Designing a small protein binder for a Bacillaceae RNA 2',3'-cyclic phosphodiesterase

How can a small protein grip a surface where lysines and arginines lie among aromatic rings and acidic groups? Water already serves charged groups well, so a binder must repay any water it displaces with suitable partners. That is the problem at this site on an RNA 2',3'-cyclic phosphodiesterase from Bacillaceae.

Target sequence: MTKTHFFYALTLPDETKGFLKQTSERIKSEFAFKKWLHQDDYHITLAFLGDAPEEMRQKSLEFVNDALTEASRIDLQLDNIGIFGNVETPRILWAGMKPSEQLNNLRKKIYVACEEACFTLDKKPFKPHITLARKFTENAFQLHRMQELADISNRAHRFQGAAVTLYQTHLGQAPSYQPIATFSLKKRV

Starting binder, 67 residues: QEFDFEKPDDDDEMVYFKANNLSADDRKEVKRQARKVLGVSEDDDADLRIFEHDGEASVYLLPDADQ

All structures and outcomes here are computed, and no experiment backs them. Each variant makes replacements in the working design, the best binder so far, and is compared with it.

1. Q: What follows from changing Asp9 to Arg, in a binder loop where the aspartate has no lasting contact with the target?

A: Predicted binding is essentially unchanged, and the working design stays. The arginine finds no partner either, which probably explains why reversing the charge matters so little.

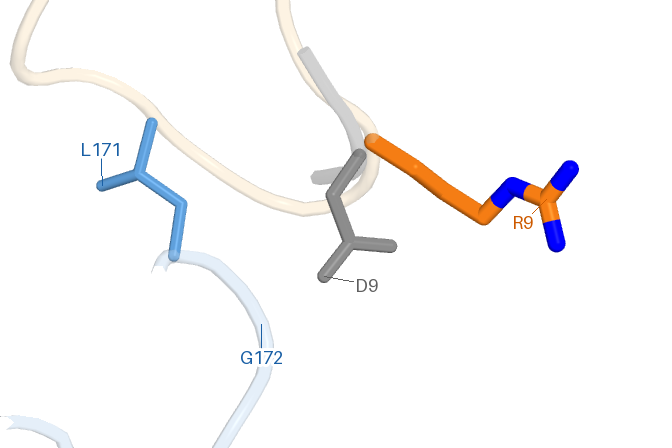
Asp9 to Arg near target Leu171 and Gly172, with the old side chain gray, the new one orange and target residues blue. These views use one predicted model apiece and draw its polar contacts as dashes; a bond that most other predictions lack is treated as absent in the text.

2. Q: Next door, Asp10 only grazes the target's Lys34. What does Asp10 to Trp do?

A: The modelled interaction holds about level, so Asp10 remains. The tryptophan rests against target Leu171 and Gly172, but covering this loop apparently brings little net reward.

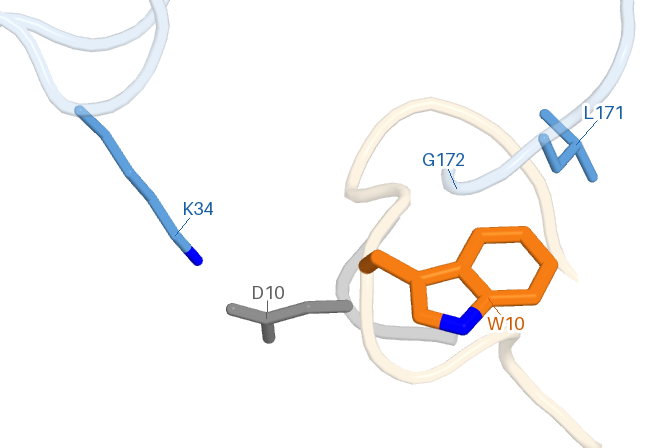
Asp10 to Trp, with target Lys34, Leu171 and Gly172.

3. Q: Binder Pro8 lies against the target's Leu171. How does Pro8 to Tyr fare?

A: It performs about the same in silico and is not kept. Tyrosine touches the same leucine, suggesting that either ring supplies enough nonpolar surface.

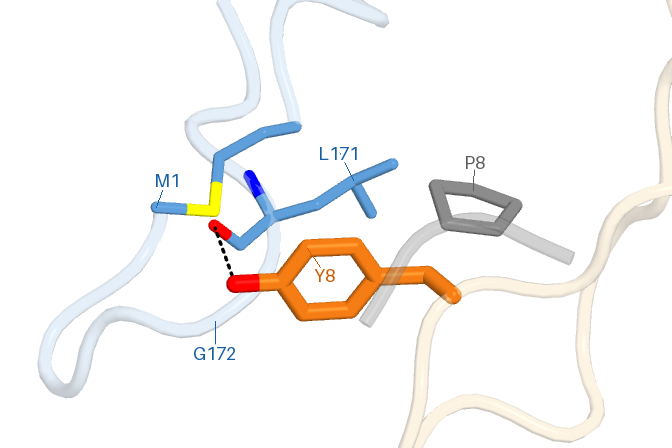
Pro8 to Tyr, with target Met1, Leu171 and Gly172.

4. Q: In the binder's third strand, Leu61 leans on the target's Arg91. What about Leu61 to Lys?

A: The variant is far less likely to bind, by the model, and is discarded. No reliable arrangement of the complex emerges. Leucine can lie along the carbon portion of an arginine, whereas lysine would presumably bring a repelling positive charge.

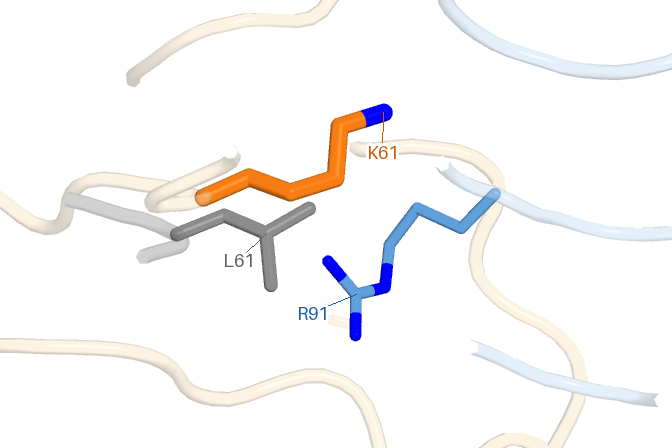
Leu61 to Lys beside target Arg91.

5. Q: Leu38, in the binder's first helix, just brushes target Lys135. Does Leu38 to Gln matter?

A: Predicted binding is weaker, so leucine stays. Glutamine makes no persistent contact, while some distance away the hydrogen bonding of binder Ser58 and Tyr60 to target Asp51 is disturbed. The leucine may support the binder's own fold, though the contacts do not establish this.

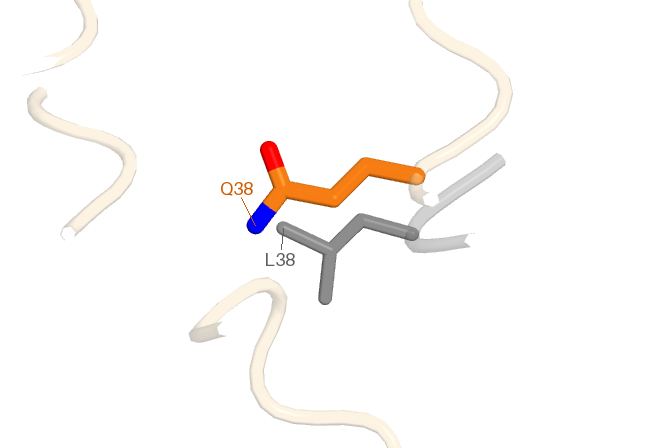
Leu38 to Gln, with no target residue near enough to draw.

6. Q: Binder Tyr16 touches target Lys3, and binder Phe51 covers target Phe48, Leu49 and Gly50. What happens with Tyr16 to Leu together with Phe51 to Ile?

A: The pair underperforms badly in silico and is dropped. The model cannot place the binder with confidence. Branched side chains may be poor substitutes for flat rings here, but neither replacement can be blamed individually.

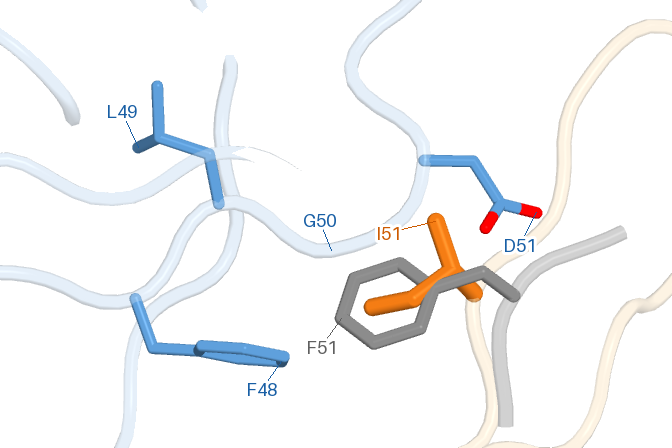
Phe51 to Ile, laid onto the earlier design's pose, with target Phe48, Leu49, Gly50 and Asp51.

7. Q: Binder Glu56 forms a salt bridge with target Lys3, and binder Ala65 touches target Lys127. What comes of Glu56 to Asp plus Ala65 to Glu?

A: The modelled interaction gets weaker, and neither is adopted. Both new residues lack a stable partner. Aspartate, one carbon shorter than glutamate, may fall short of the lysine, although the effects of the two replacements cannot be separated.

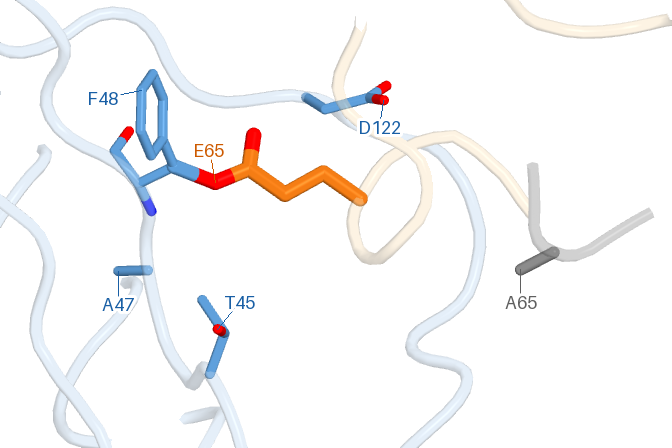
Ala65 to Glu, with the old binder laid onto the new pose, and target Thr45, Ala47, Phe48 and Asp122.

8. Q: What if the only replacement is Phe51 to Lys, where the binder's second strand meets target Phe48, Leu49 and Gly50?

A: Predicted binding is much weaker, and phenylalanine is retained. Again the complex has no dependable structure. A flexible, charged chain probably cannot cover this nonpolar patch as a ring does, a reading consistent with the isoleucine variant too.

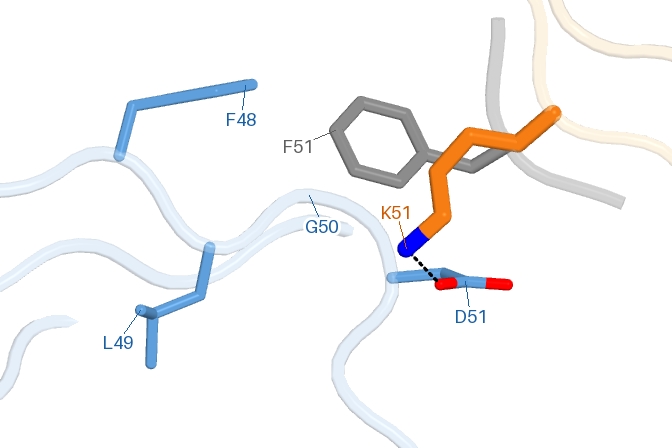
Phe51 to Lys, with target Phe48, Leu49, Gly50 and Asp51.

9. Q: Binder Asp12 makes salt bridges with the target's Lys34 and Lys135. How does Asp12 to Leu compare?

A: It is predicted to bind more weakly and is set aside. Leucine settles against target Leu171 instead, and binder Glu13 trades target Arg134 for Arg91. The new nonpolar contact seems not to repay the lost charge pairing.

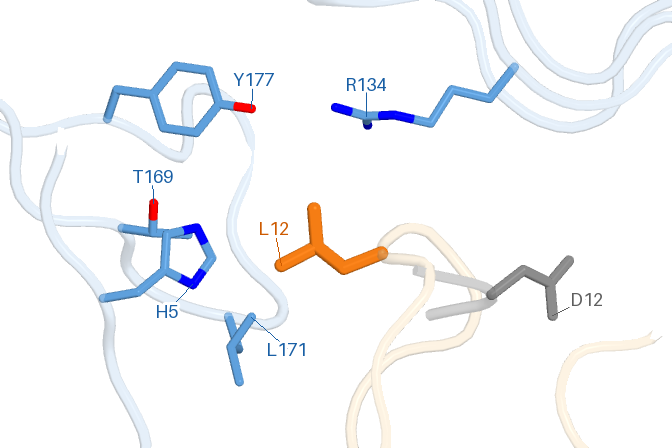
Asp12 to Leu, with the old binder laid onto the new pose, and target His5, Arg134, Thr169, Leu171 and Tyr177.

10. Q: In another binder loop, Asp44 touches target Gly85 and pairs with target Arg91. What is the effect of Asp44 to Gln?

A: By the model, this variant is less likely to bind, so Asp44 stays. Glutamine lies against target Asn86, and the salt bridge is gone. A neutral amide is probably a poorer partner for arginine than a carboxylate.

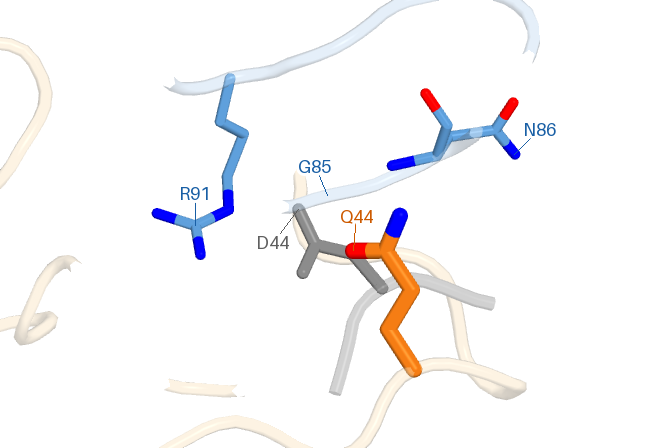
Asp44 to Gln, with target Gly85, Asn86 and Arg91.

11. Q: Binder Tyr60 sits against target His5, Phe48 and Gly50, and hydrogen-bonds to target Asp51 and the Thr4 backbone. Where does Tyr60 to Arg lead?

A: It underperforms in silico and is not carried forward. The binder shifts, and of those partners arginine keeps only target Phe48. This spot appears to suit a ring that fills the space while holding a hydroxyl toward the aspartate.

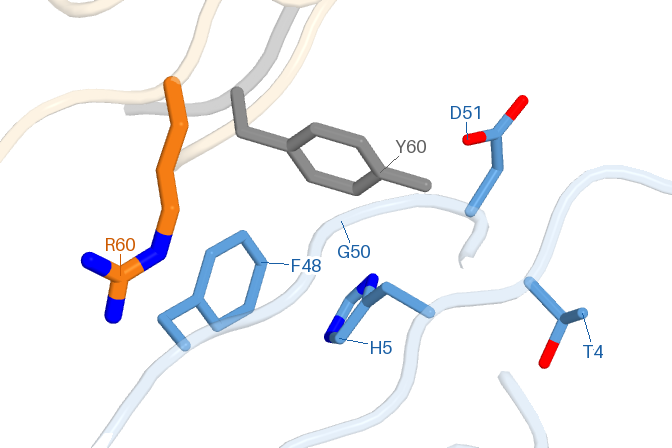
Tyr60 to Arg, with target Thr4, His5, Phe48, Gly50 and Asp51.

12. Q: Binder Ala46, in a loop, makes only glancing contact with target Arg91. What does Ala46 to Arg bring?

A: The modelled interaction gets far weaker, and alanine remains. The binder's placement becomes uncertain, so there are no new contacts to read. A bulky cation beside the target's arginine could cause both crowding and repulsion.

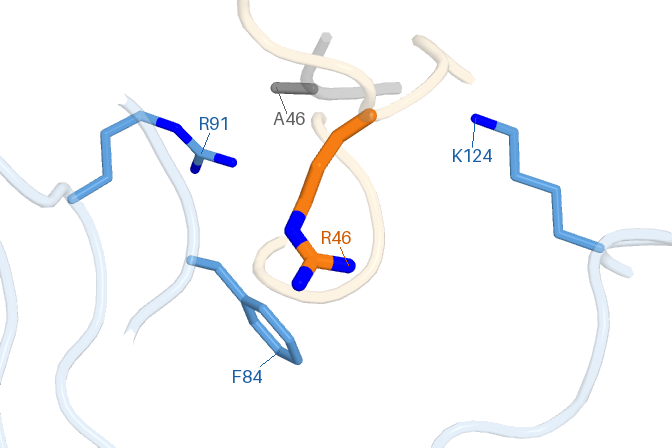
Ala46 to Arg, with target Phe84, Arg91 and Lys124.

13. Q: Near the binder's C-terminus, Pro63 rests on target Phe84 and Ala65 on target Lys127. What results from Pro63 to Asp with Ala65 to Glu?

A: This variant is predicted to bind more tightly and becomes the working design. Asp63 forms a salt bridge with target Arg134, hydrogen-bonds to target Thr131 and, through backbone, to Arg91, and touches Ile92. Glu65 takes over the contact with target Phe84 and hydrogen-bonds to the Gly85 backbone. This polar network plausibly explains the gain. Glu65 also appeared in variant 7, but neither replacement is tested alone, so they share the credit.

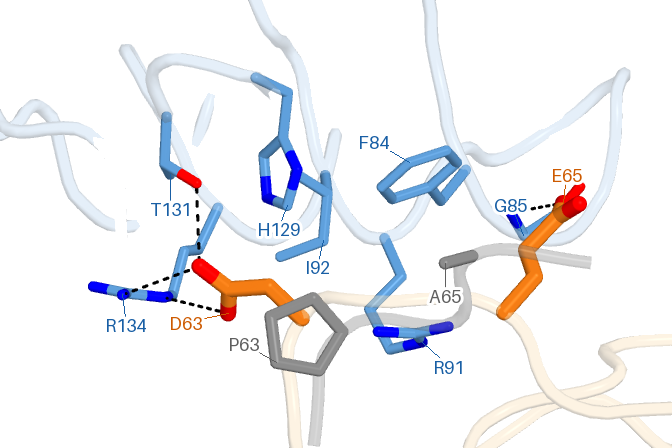
Pro63 to Asp and Ala65 to Glu, with target Phe84, Gly85, Arg91, Ile92, His129, Thr131 and Arg134.

14. Q: Binder Asp45, a loop residue, now has no regular partner on the target. What about Asp45 to Pro?

A: Predicted binding is stronger, and the proline joins the working design. It nestles against target Gly85, while binder Asp44 presses on target Arg91 and binder Asp63 moves its backbone hydrogen bond from target Arg91 to His129. Proline restricts the backbone and may hold this loop in a useful shape.

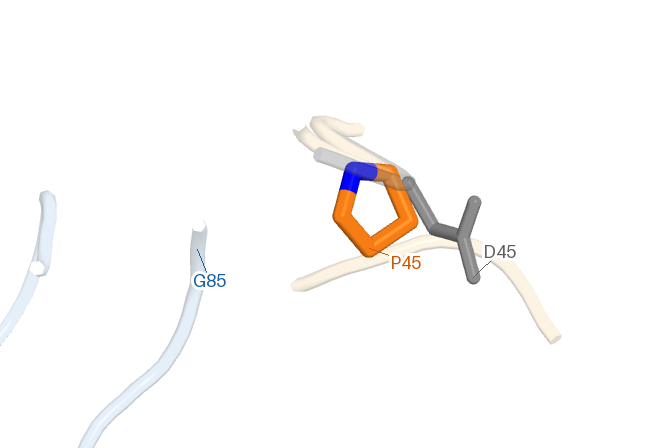
Asp45 to Pro beside target Gly85.

15. Q: Binder Tyr16 still touches target Lys3, while binder Asn20 has no consistent contact. How do Tyr16 to Asn and Asn20 to Asp fare together?

A: The variant is less likely to bind, by the model, and is left behind. Asn16 still reaches target Lys3, binder Pro8 no longer does, and Asp20 finds no partner. Losing the ring may loosen the packing around that lysine, but the second replacement could also contribute.

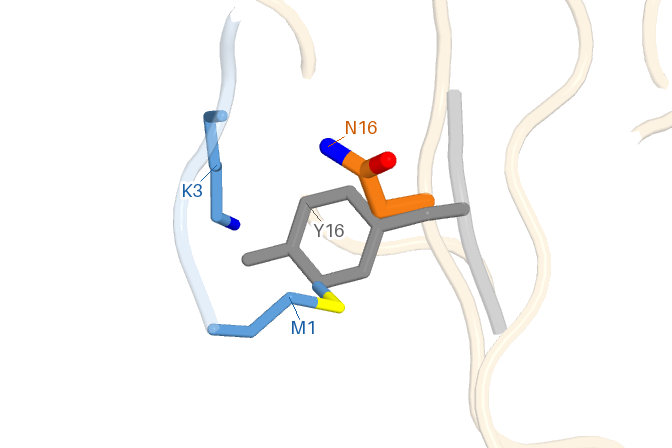
Tyr16 to Asn, with target Met1 and Lys3.

16. Q: Gly39, in a binder loop, scarcely reaches the target's Lys135. What happens on changing Gly39 to Asp?

A: It outperforms the working design in silico and takes its place. The aspartate lies against target Lys135 and forms a salt bridge with it. Binder Asp9 and Asp10 also gain backbone-mediated hydrogen bonds to target Gly172 and Lys34, respectively. The likely benefit is a charge partner where glycine offered no side chain.

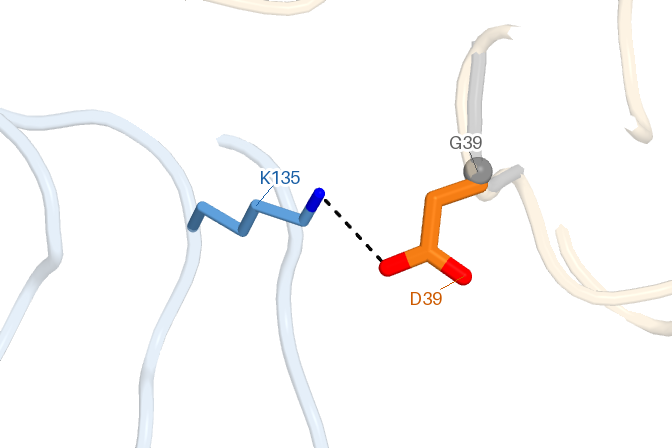
Gly39 to Asp beside target Lys135.

17. Q: Ser58, in the binder's third strand, now only skims target Lys3 and Asp51. What is the result of Ser58 to Glu?

A: It is predicted to bind much more weakly, so serine stays. Glutamate pairs with target Lys3 but also comes close to the negative Asp51, and binder Asp39 loses its salt bridge to target Lys135. Repulsion and added bulk probably outweigh the new pairing.

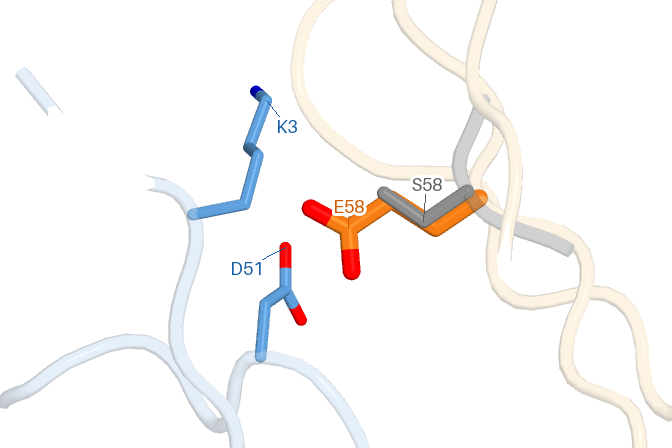
Ser58 to Glu, with target Lys3 and Asp51.

18. Q: Binder Asp44 meets target Gly85 and Arg91, while binder Tyr60 touches target His5 and Phe48 and hydrogen-bonds to Asp51. What follows from Asp44 to Ser with Tyr60 to His?

A: Predicted binding is far weaker, and the pair is not kept. Serine holds no contact, and histidine keeps the ring packing but not the hydrogen bond. Both losses echo variants 10 and 11, though their shares here are unknown.

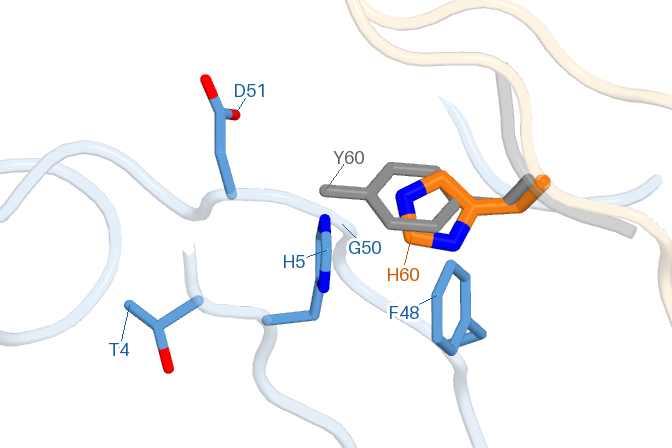
Tyr60 to His, with target Thr4, His5, Phe48, Gly50 and Asp51.

The best design overall is variant 16, which carries Gly39 to Asp, Asp45 to Pro, Pro63 to Asp and Ala65 to Glu. Its predicted binding is far stronger than that of the starting binder, and its interface is modelled with confidence.

Final sequence: QEFDFEKPDDDDEMVYFKANNLSADDRKEVKRQARKVLDVSEDDPADLRIFEHDGEASVYLLDDEDQ

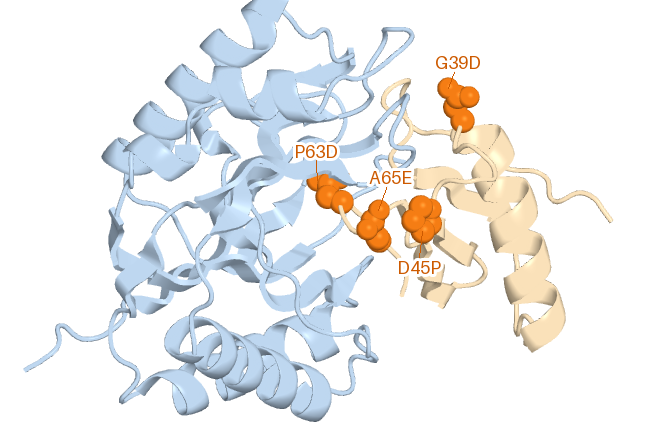
The whole final complex, with the target pale blue, the binder pale orange and side chains that differ from the start as orange spheres.

What, then, does this target want? The predictions favor an aromatic center on the binder's strands: Phe51 over target Phe48, Leu49 and Gly50, and Tyr60 against target His5 and Phe48 with a hydrogen bond to Asp51. Beside them, they favor nonpolar Leu61 along target Arg91.

Around that center, they favor well-placed acids: binder Asp12 for target Lys34 and Lys135, Asp39 for Lys135, Asp44 for Arg91 and, as a pair with Glu65, Asp63 for Thr131 and Arg134. Pro45 and Leu38 are also preferred, perhaps for shaping the binder. The case for Tyr16 and Glu56, both at target Lys3, rests only on paired replacements. Binder positions 8 to 10 tolerate the replacements tried without a predicted gain.

The predictions argue against positive side chains at binder positions 46 and 61, near target Arg91, and against giving up the rings at 51 and 60 or the acids at 12 and 44. They also warn against adding an acid, even beside a lysine, where it would crowd a target carboxylate, as binder Glu58 does with Asp51.